User: The target is the NIF system FeS cluster assembly NifU N-terminal domain-containing protein from Clostridiaceae.

Target sequence: MATVPEKLAAYAKMENIMPPDAQCTGCVQGDDRLVILGFKTERKLITEIGYLSSDAKLPILHACMNALCELMKGKAVVTAGLPQRNAIAKLLSDNGTLSEADQSFAIMAELALNYAVCDYASRCKE

Starting nanobody, numbered sequentially: DVQLVESGGGLVQAGGSLRVSCAASGRISSNYAMGWFRQAPGKEREFVAAIFLINDIPYYADSVKGRFTISRDSAKNTVYLQMNSLKPEDTAVYYCAAFRSGLLFSKNPGGRSAYWGQGTQVTVSS

Here is the predicted structure of the unmutated complex.
């Protein structure tokens, strides 16, 4: 059974890089950092998802972003629009909660996804 | 439809400077961020720098902080990246991009979620 530090490290090391041809993107800033999340869809399902960050090393940021990407692969875009911060916290902790400081990065990840989903929704109404 | 065209790439010796430019074919809304990404051979595309058009606040990757400066000339629809103290590891194709920031709500957002240029080669010799 992986400990909480081991779970966080495993997610932080994942390489969910934003596809260069992402169709939908969401950009979020906070604490002197920039995060861009992007995804591609087919038939309203997320087929590729990834992110880029101005901060290359902060483990909790990368763990939250990668956990979110793993949760969303293969999911319907409508599911991606639902709150995800608690699902991220559950993956990265034993009790389903993160410290207030760490939870702010789960919220940042969720917000980036929400913006990308809003971008998707604007394209579909054409 | 807006097109982004990079220029100013080239060959430069380590320790030297180079300025790359990204001209947009038309006006880009203030609800976009514009910036630079780079891709070295055999590596993933990585974030370099971005500037939010609403407030001109810049963000930099850790690897370039203090060496690179992003700026823009809104009258010319152009974003600049001044690259100083160049190192061989800065060798890459540099891509200009514009991303809808998602920080501002818009009923009729218009335009694409992202725009990418074709890239300009920067080569730093040791």
């Amino acid at each position: 059974m992986a400990t909480v530090p081991e779970k966080l490290a495993a997610y932080a090391k994942m390489e969910n890089i934003m596809p260069p041809d992402a169709q939908c993107t969401g950009c979020v800033q906070g604490d002197d950092r920039l995060v861009i999340l992007g995804f591609k869809t087919e038939r309203k399902l997320i087929t590729e998802i990834g992110y880029l960050s101005s901060d290359a090393k902060l483990p909790i940021l990368h763990a939250c972003m990668n956990a979110l990407c793993e949760l969303m692969k293969g999911k319907a875009v409508v599911t991606a629009g639902l709150p995800q911060r608690n699902a991220i916290a559950k993956l990265l902790s034993d009790n389903g909660t993160l410290s207030e400081a760490d939870q702010s990065f789960a919220i940042m990840a969720e917000l980036a996804l929400n913006y990308a989903v809003c971008d998707y929704a604007s394209r579909c109404k054409e | 439809d807006v097109q982004l065209v990079e220029s100013g790439g080239g060959l430069v010796q380590a320790g030297g400077s180079l300025r790359v430019s990204c001209a947009a074919s038309g006006r880009i809304s203030s609800n976009y961020a514009m910036g630079w990404f780079r891709q070295a051979p055999g590596k993933e595309r990585e974030f370099v720098a971005a500037i939010f058009l609403i407030n001109d606040i810049p963000y930099y990757a850790d690897s370039v902080k203090g060496r690179f400066t992003i700026s823009r000339d809104s009258a010319k629809n152009t974003v600049y990246l001044q690259m100083n103290s160049l190192k061989p590891e800065d060798t890459a194709v540099y891509y200009c991009a514009a991303f809808r920031s998602g920080l501002l709500f818009s009923k009729n957002p218009g335009g694409r979620s992202a725009y990418w240029g074709q890239g300009t080669q920067v080569t730093v010799s040791s």

Reply: All structures and effects discussed here come from computation, not experiment.

User: Predict the consequence of the binder change S113L, in CDR3, for target engagement.

Reply: Probably weaker engagement. Leucine replaces a small hydroxyl side chain with a larger, greasy one, but neither design has a reliable placement on the target, so contacts cannot explain the loss.

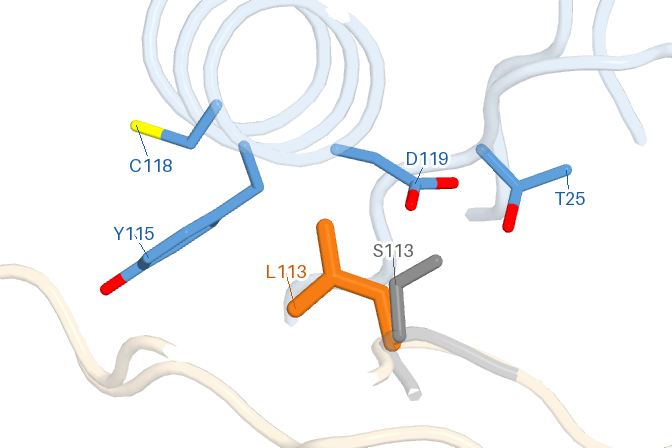
S113L near target T25, Y115, C118 and D119, with the old side chain gray, the new one orange and target residues blue. Dashes in these pictures mark polar contacts in a single prediction; the text counts only contacts that most of the models share.

User: Do A50G in CDR2 and G102I in CDR3 together reduce the binder's affinity?

Reply: Yes, they are predicted to reduce it. One adds backbone freedom and the other restricts it, but the binding mode stays uncertain and neither can be singled out.

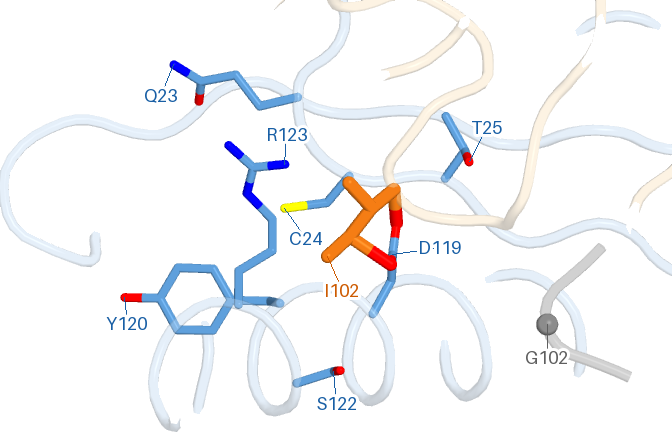
G102I near target Q23, C24, T25 and D119.

User: Claim: the variant with S101F and L103E in CDR3 and its parent, the starting design, bind about equally. True or false?

Reply: False; the variant is predicted to bind worse. The loop gains an aromatic ring and a negative charge, with no dependable contacts to interpret.

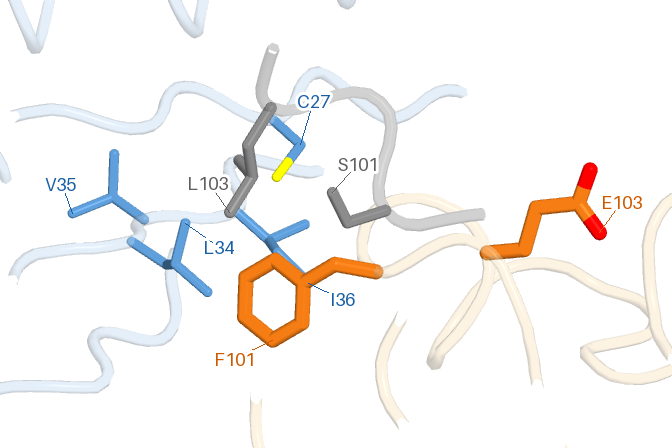
S101F and L103E near target C27, L34 and I36.

User: What do F52E in CDR2, with F99I and G102A in CDR3, do to engagement?

Reply: They probably weaken it. Two aromatic rings and a flexible glycine go at once, and the model still cannot place the binder reliably, leaving the cause open.

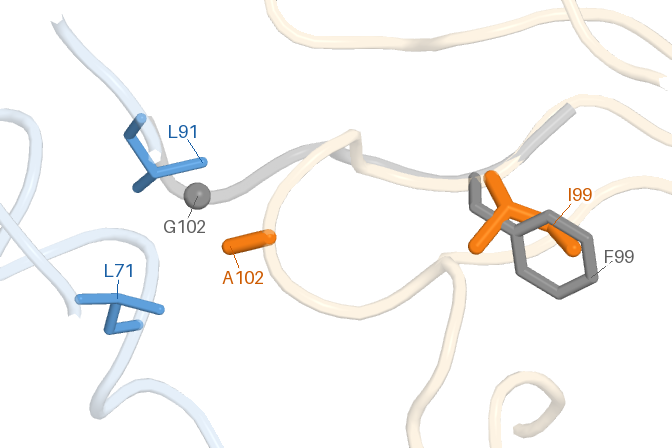
G102A and F99I with target L71 and L91.

User: Do F99N and S101A reduce affinity?

Reply: Yes, the computed affinity falls. Position 99 turns polar and 101 loses its hydroxyl, again without a trustworthy complex to show which matters.

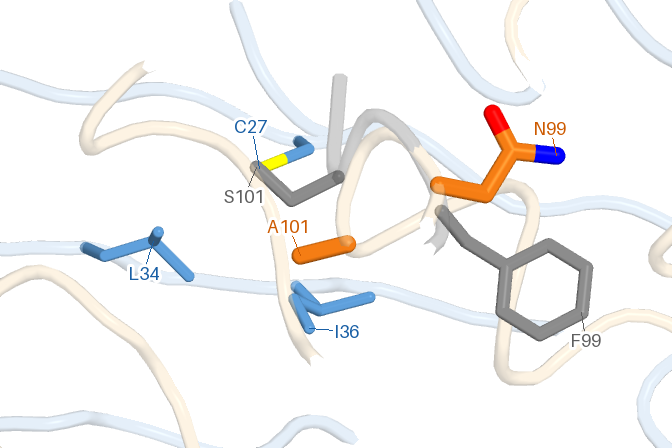
F99N and S101A near target C27, L34 and I36.

User: Claim: the L103N variant and the parent bind about equally. True or false?

Reply: False; the variant is predicted to bind better and becomes the parent. A credible binding mode now appears, in which binder N103 only grazes target Y115. So light a contact hardly explains the gain. A small, neutral amide may instead suit the loop's shape or exposure better than leucine.

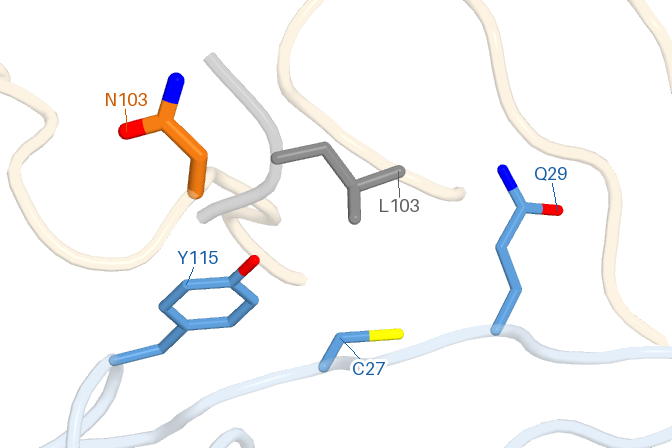
L103N near target C27, Q29 and Y115.

User: Predict the consequence of F99Q, N103R and S113Y.

Reply: Probably much weaker engagement, and the placement becomes uncertain again. In the parent, binder F99 rests against target T25, C27 and I36. Binder S113 fits against target C24 and D119 and hydrogen bonds to D119, T25 and the Q23 backbone. Glutamine may be too polar for the first site and tyrosine too bulky for the second, while arginine replaces the helpful N103. Their separate shares are unknown.

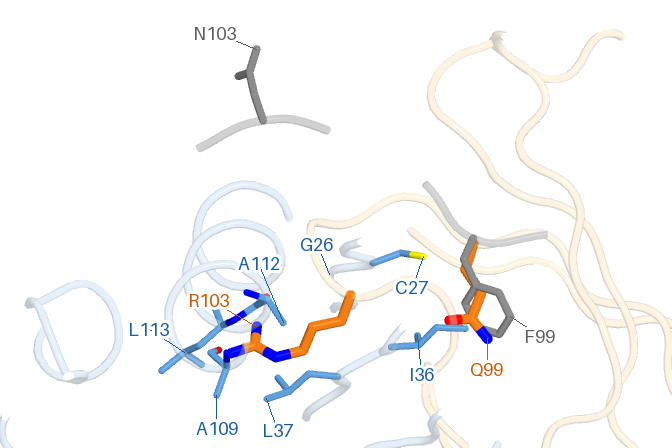
N103R and F99Q, overlaid on the parent's pose, near target C27, I36 and L113.

User: Does F99Y alone reduce affinity?

Reply: Yes, it is predicted to. Binder F99 lies on target T25, C27 and I36, whereas the tyrosine variant has no well-defined binding mode. Only a hydroxyl is added, which suggests that this largely nonpolar patch has little tolerance for a polar tip or extra length.

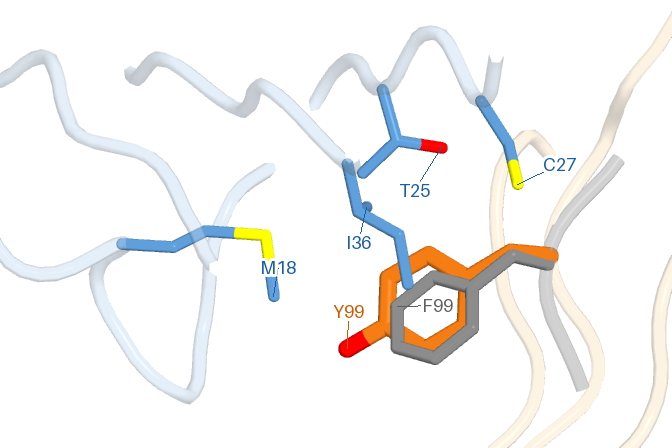
F99Y near target M18, T25, C27 and I36.

User: Claim: the variant with R100L, G111D and S113R, all in CDR3, binds about as well as the parent. True or false?

Reply: False; it is expected to bind worse, and its position becomes unclear. Leucine cannot keep binder R100's salt bridge with target D119, and arginine may be too large for the hydrogen-bonded niche of binder S113. Binder G111 has no consistent contact to lose, though replacing it could affect the loop.

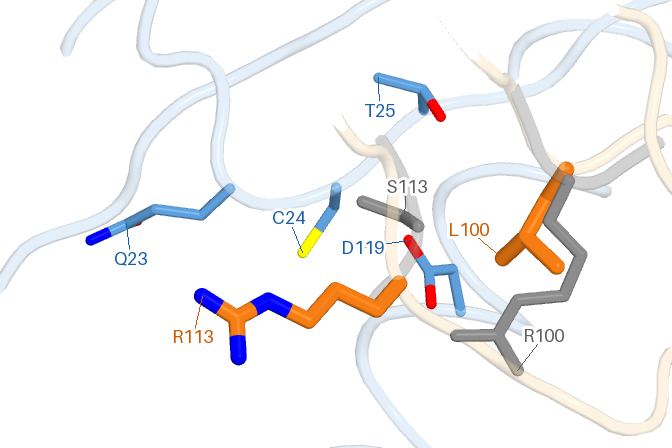
S113R and R100L, overlaid on the parent's pose, near target Q23, C24, T25 and D119.

User: How do R100K, G111S and S113D affect engagement?

Reply: They probably weaken it greatly, leaving no reliable placement. Lysine keeps the charge of binder R100 but lacks its branched hydrogen-bonding head. Aspartate at 113 would put a negative charge beside target D119, where serine forms a hydrogen bond. Repulsion is plausible, though no change is isolated here.

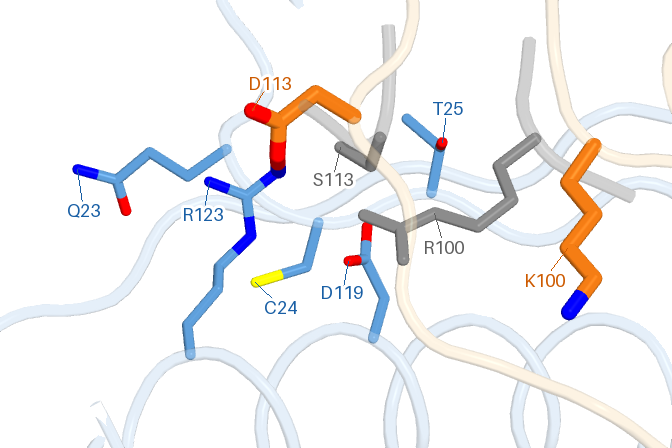
S113D and R100K near target Q23, T25, D119 and R123.

User: Do R100W and G102E reduce affinity?

Reply: Yes, sharply in the prediction, and the binding mode is no longer defined. Tryptophan cannot form the salt bridge to target D119. Binder G102 hydrogen bonds through its backbone to target Y115, a close approach that a glutamate side chain might obstruct.

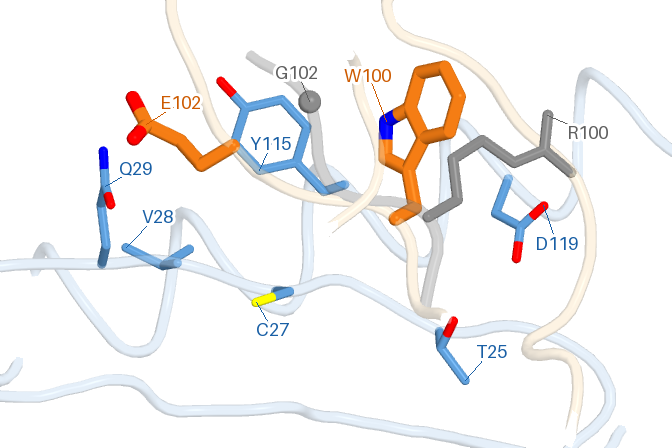
G102E and R100W near target T25, C27, Y115 and D119.

User: Claim: the variant with F52M and S101Q binds about as well as the parent. True or false?

Reply: False; it is predicted to bind far better and becomes the parent. Binder F52 contacts target C27, Q29 and L34, while M52 keeps only L34. Binder S101 sits against target C27, while the longer Q101 reaches a hydrogen bond with target Q29. Flexible methionine may leave room for that bond, but the gain belongs to the pair.

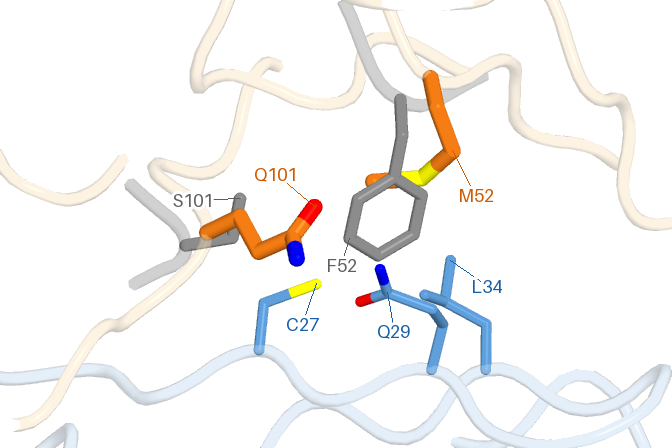
F52M and S101Q near target C27, Q29 and L34.

User: Predict the consequence of L53A in CDR2, with S106Y and G110R in CDR3.

Reply: Probably much stronger engagement, and all three carry forward. None of the old residues holds a consistent contact, nor does binder A53. Binder Y106 brushes target S122, and binder R110 lies against target E126, where opposite charges may help.

The binder also shifts. Its M52 gains target Q29, its F99 gains target L52, and its R100 hydrogen bonds to the target Q23 backbone. Framework F37, E44 and F47 lose contact with target I36, I17 and L34, respectively. The benefit may come from this reseating as much as from any new side chain.

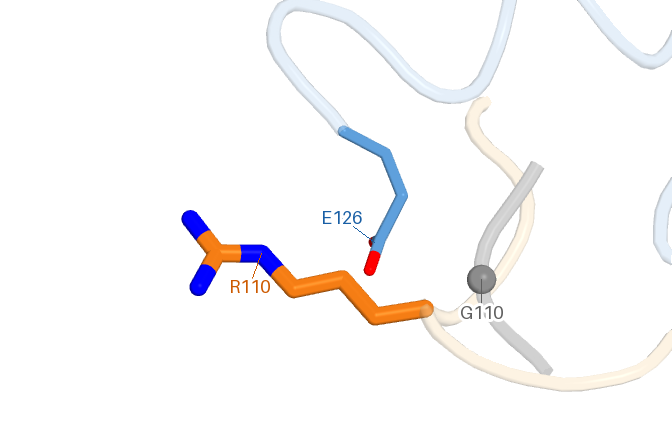
G110R with target E126, the old binder overlaid on the new pose.

User: Do G102K, R110L and G111N reduce affinity?

Reply: Yes, the predicted drop is large. Binder G102 now pairs backbone to backbone with target T25, and K102 loses this bond, perhaps because a side chain does not fit. Binder L110 gives up target E126 and only skims R123. Binder R100 and Q101 lose their bonds to the target backbone at Q23 and C27, and binder L104 leaves target C118.

There are gains, but they do not compensate. Binder 111 goes from grazing target Q23 and R123 to a backbone hydrogen bond with R123, binder N103 meets target C118, and binder S113 bonds to target D119.

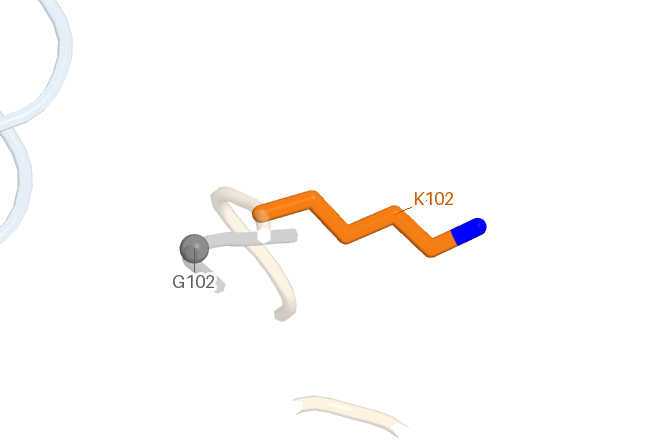
G102K, with the old binder overlaid on the new pose and no target residue close enough to draw.

User: Claim: the variant with N55K in CDR2, plus Y106N and P109G in CDR3, binds about as well as the parent. True or false?

Reply: False; it is predicted to bind far worse. Binder positions 55 and 106 lose faint contacts with target Q29 and S122. Position 109 has no consistent contact either way, but replacing proline with glycine may loosen the loop.

The binder shifts, and its F99 trades target M18 and L52 for C27. Binder F37 regains target I36, and binder E44 moves away from the like-charged target E15, but binder R112 approaches the like-charged target R123. No single change can be blamed.

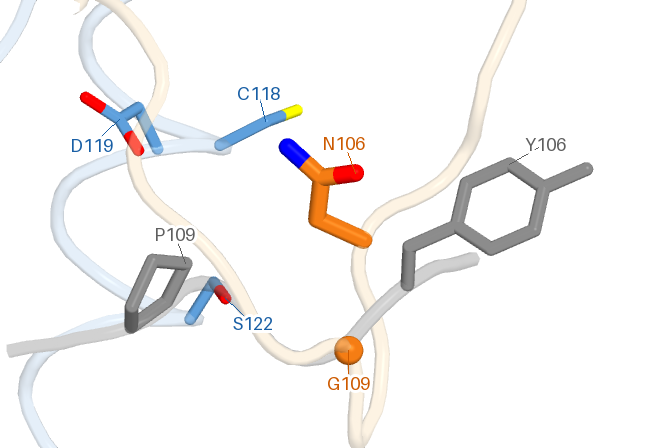
Y106N and P109G near target C118, D119 and S122.

User: Which design is best overall, and what does this target want?

Reply: The best carries F52M, L53A, S101Q, L103N, S106Y and G110R. It is predicted to bind far better than the start, with a confidently modelled interface.

Final sequence: DVQLVESGGGLVQAGGSLRVSCAASGRISSNYAMGWFRQAPGKEREFVAAIMAINDIPYYADSVKGRFTISRDSAKNTVYLQMNSLKPEDTAVYYCAAFRQGNLFYKNPRGRSAYWGQGTQVTVSS

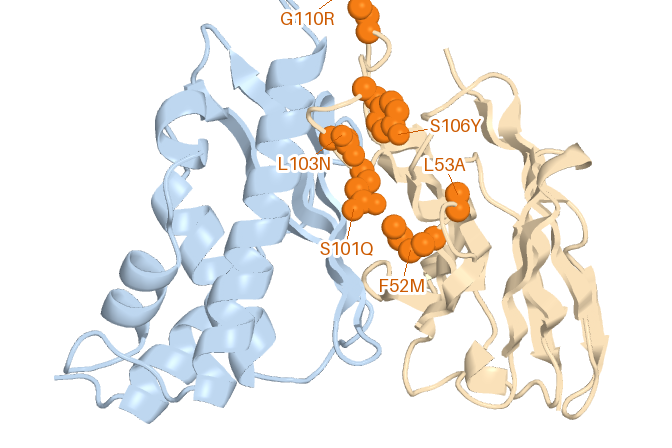
The whole final complex, with the target pale blue, the binder pale orange and side chains that differ from the start as orange spheres.

The predictions favor a CDR3 that hydrogen bonds along the target strand from A22 to C27, using a small serine at binder 113, glycine at 102 and glutamine at 101. On the target's helix, they favor binder R100 forming a salt bridge with D119, supported by binder N108 bonding to D119 and S122 and binder L104 resting on C118. Nearby, binder R110 meets target E126. A neutral asparagine suits binder 103 despite making little contact.

Nonpolar surfaces supply the rest. Binder F99 covers target M18, I36 and L52, with framework F37 and W116 also on L52. Binder M52 and Y59 lie against target Q29 and L34, and Y59 hydrogen bonds to Q29.

The predictions disfavor a hydroxyl on binder F99 and leucine in place of binder S113, each tested alone. From combined changes, and so less certainly, they also disfavor other bulky or charged residues at 113, any side chain at 102, replacing R100 even with lysine, and loosening the loop at P109.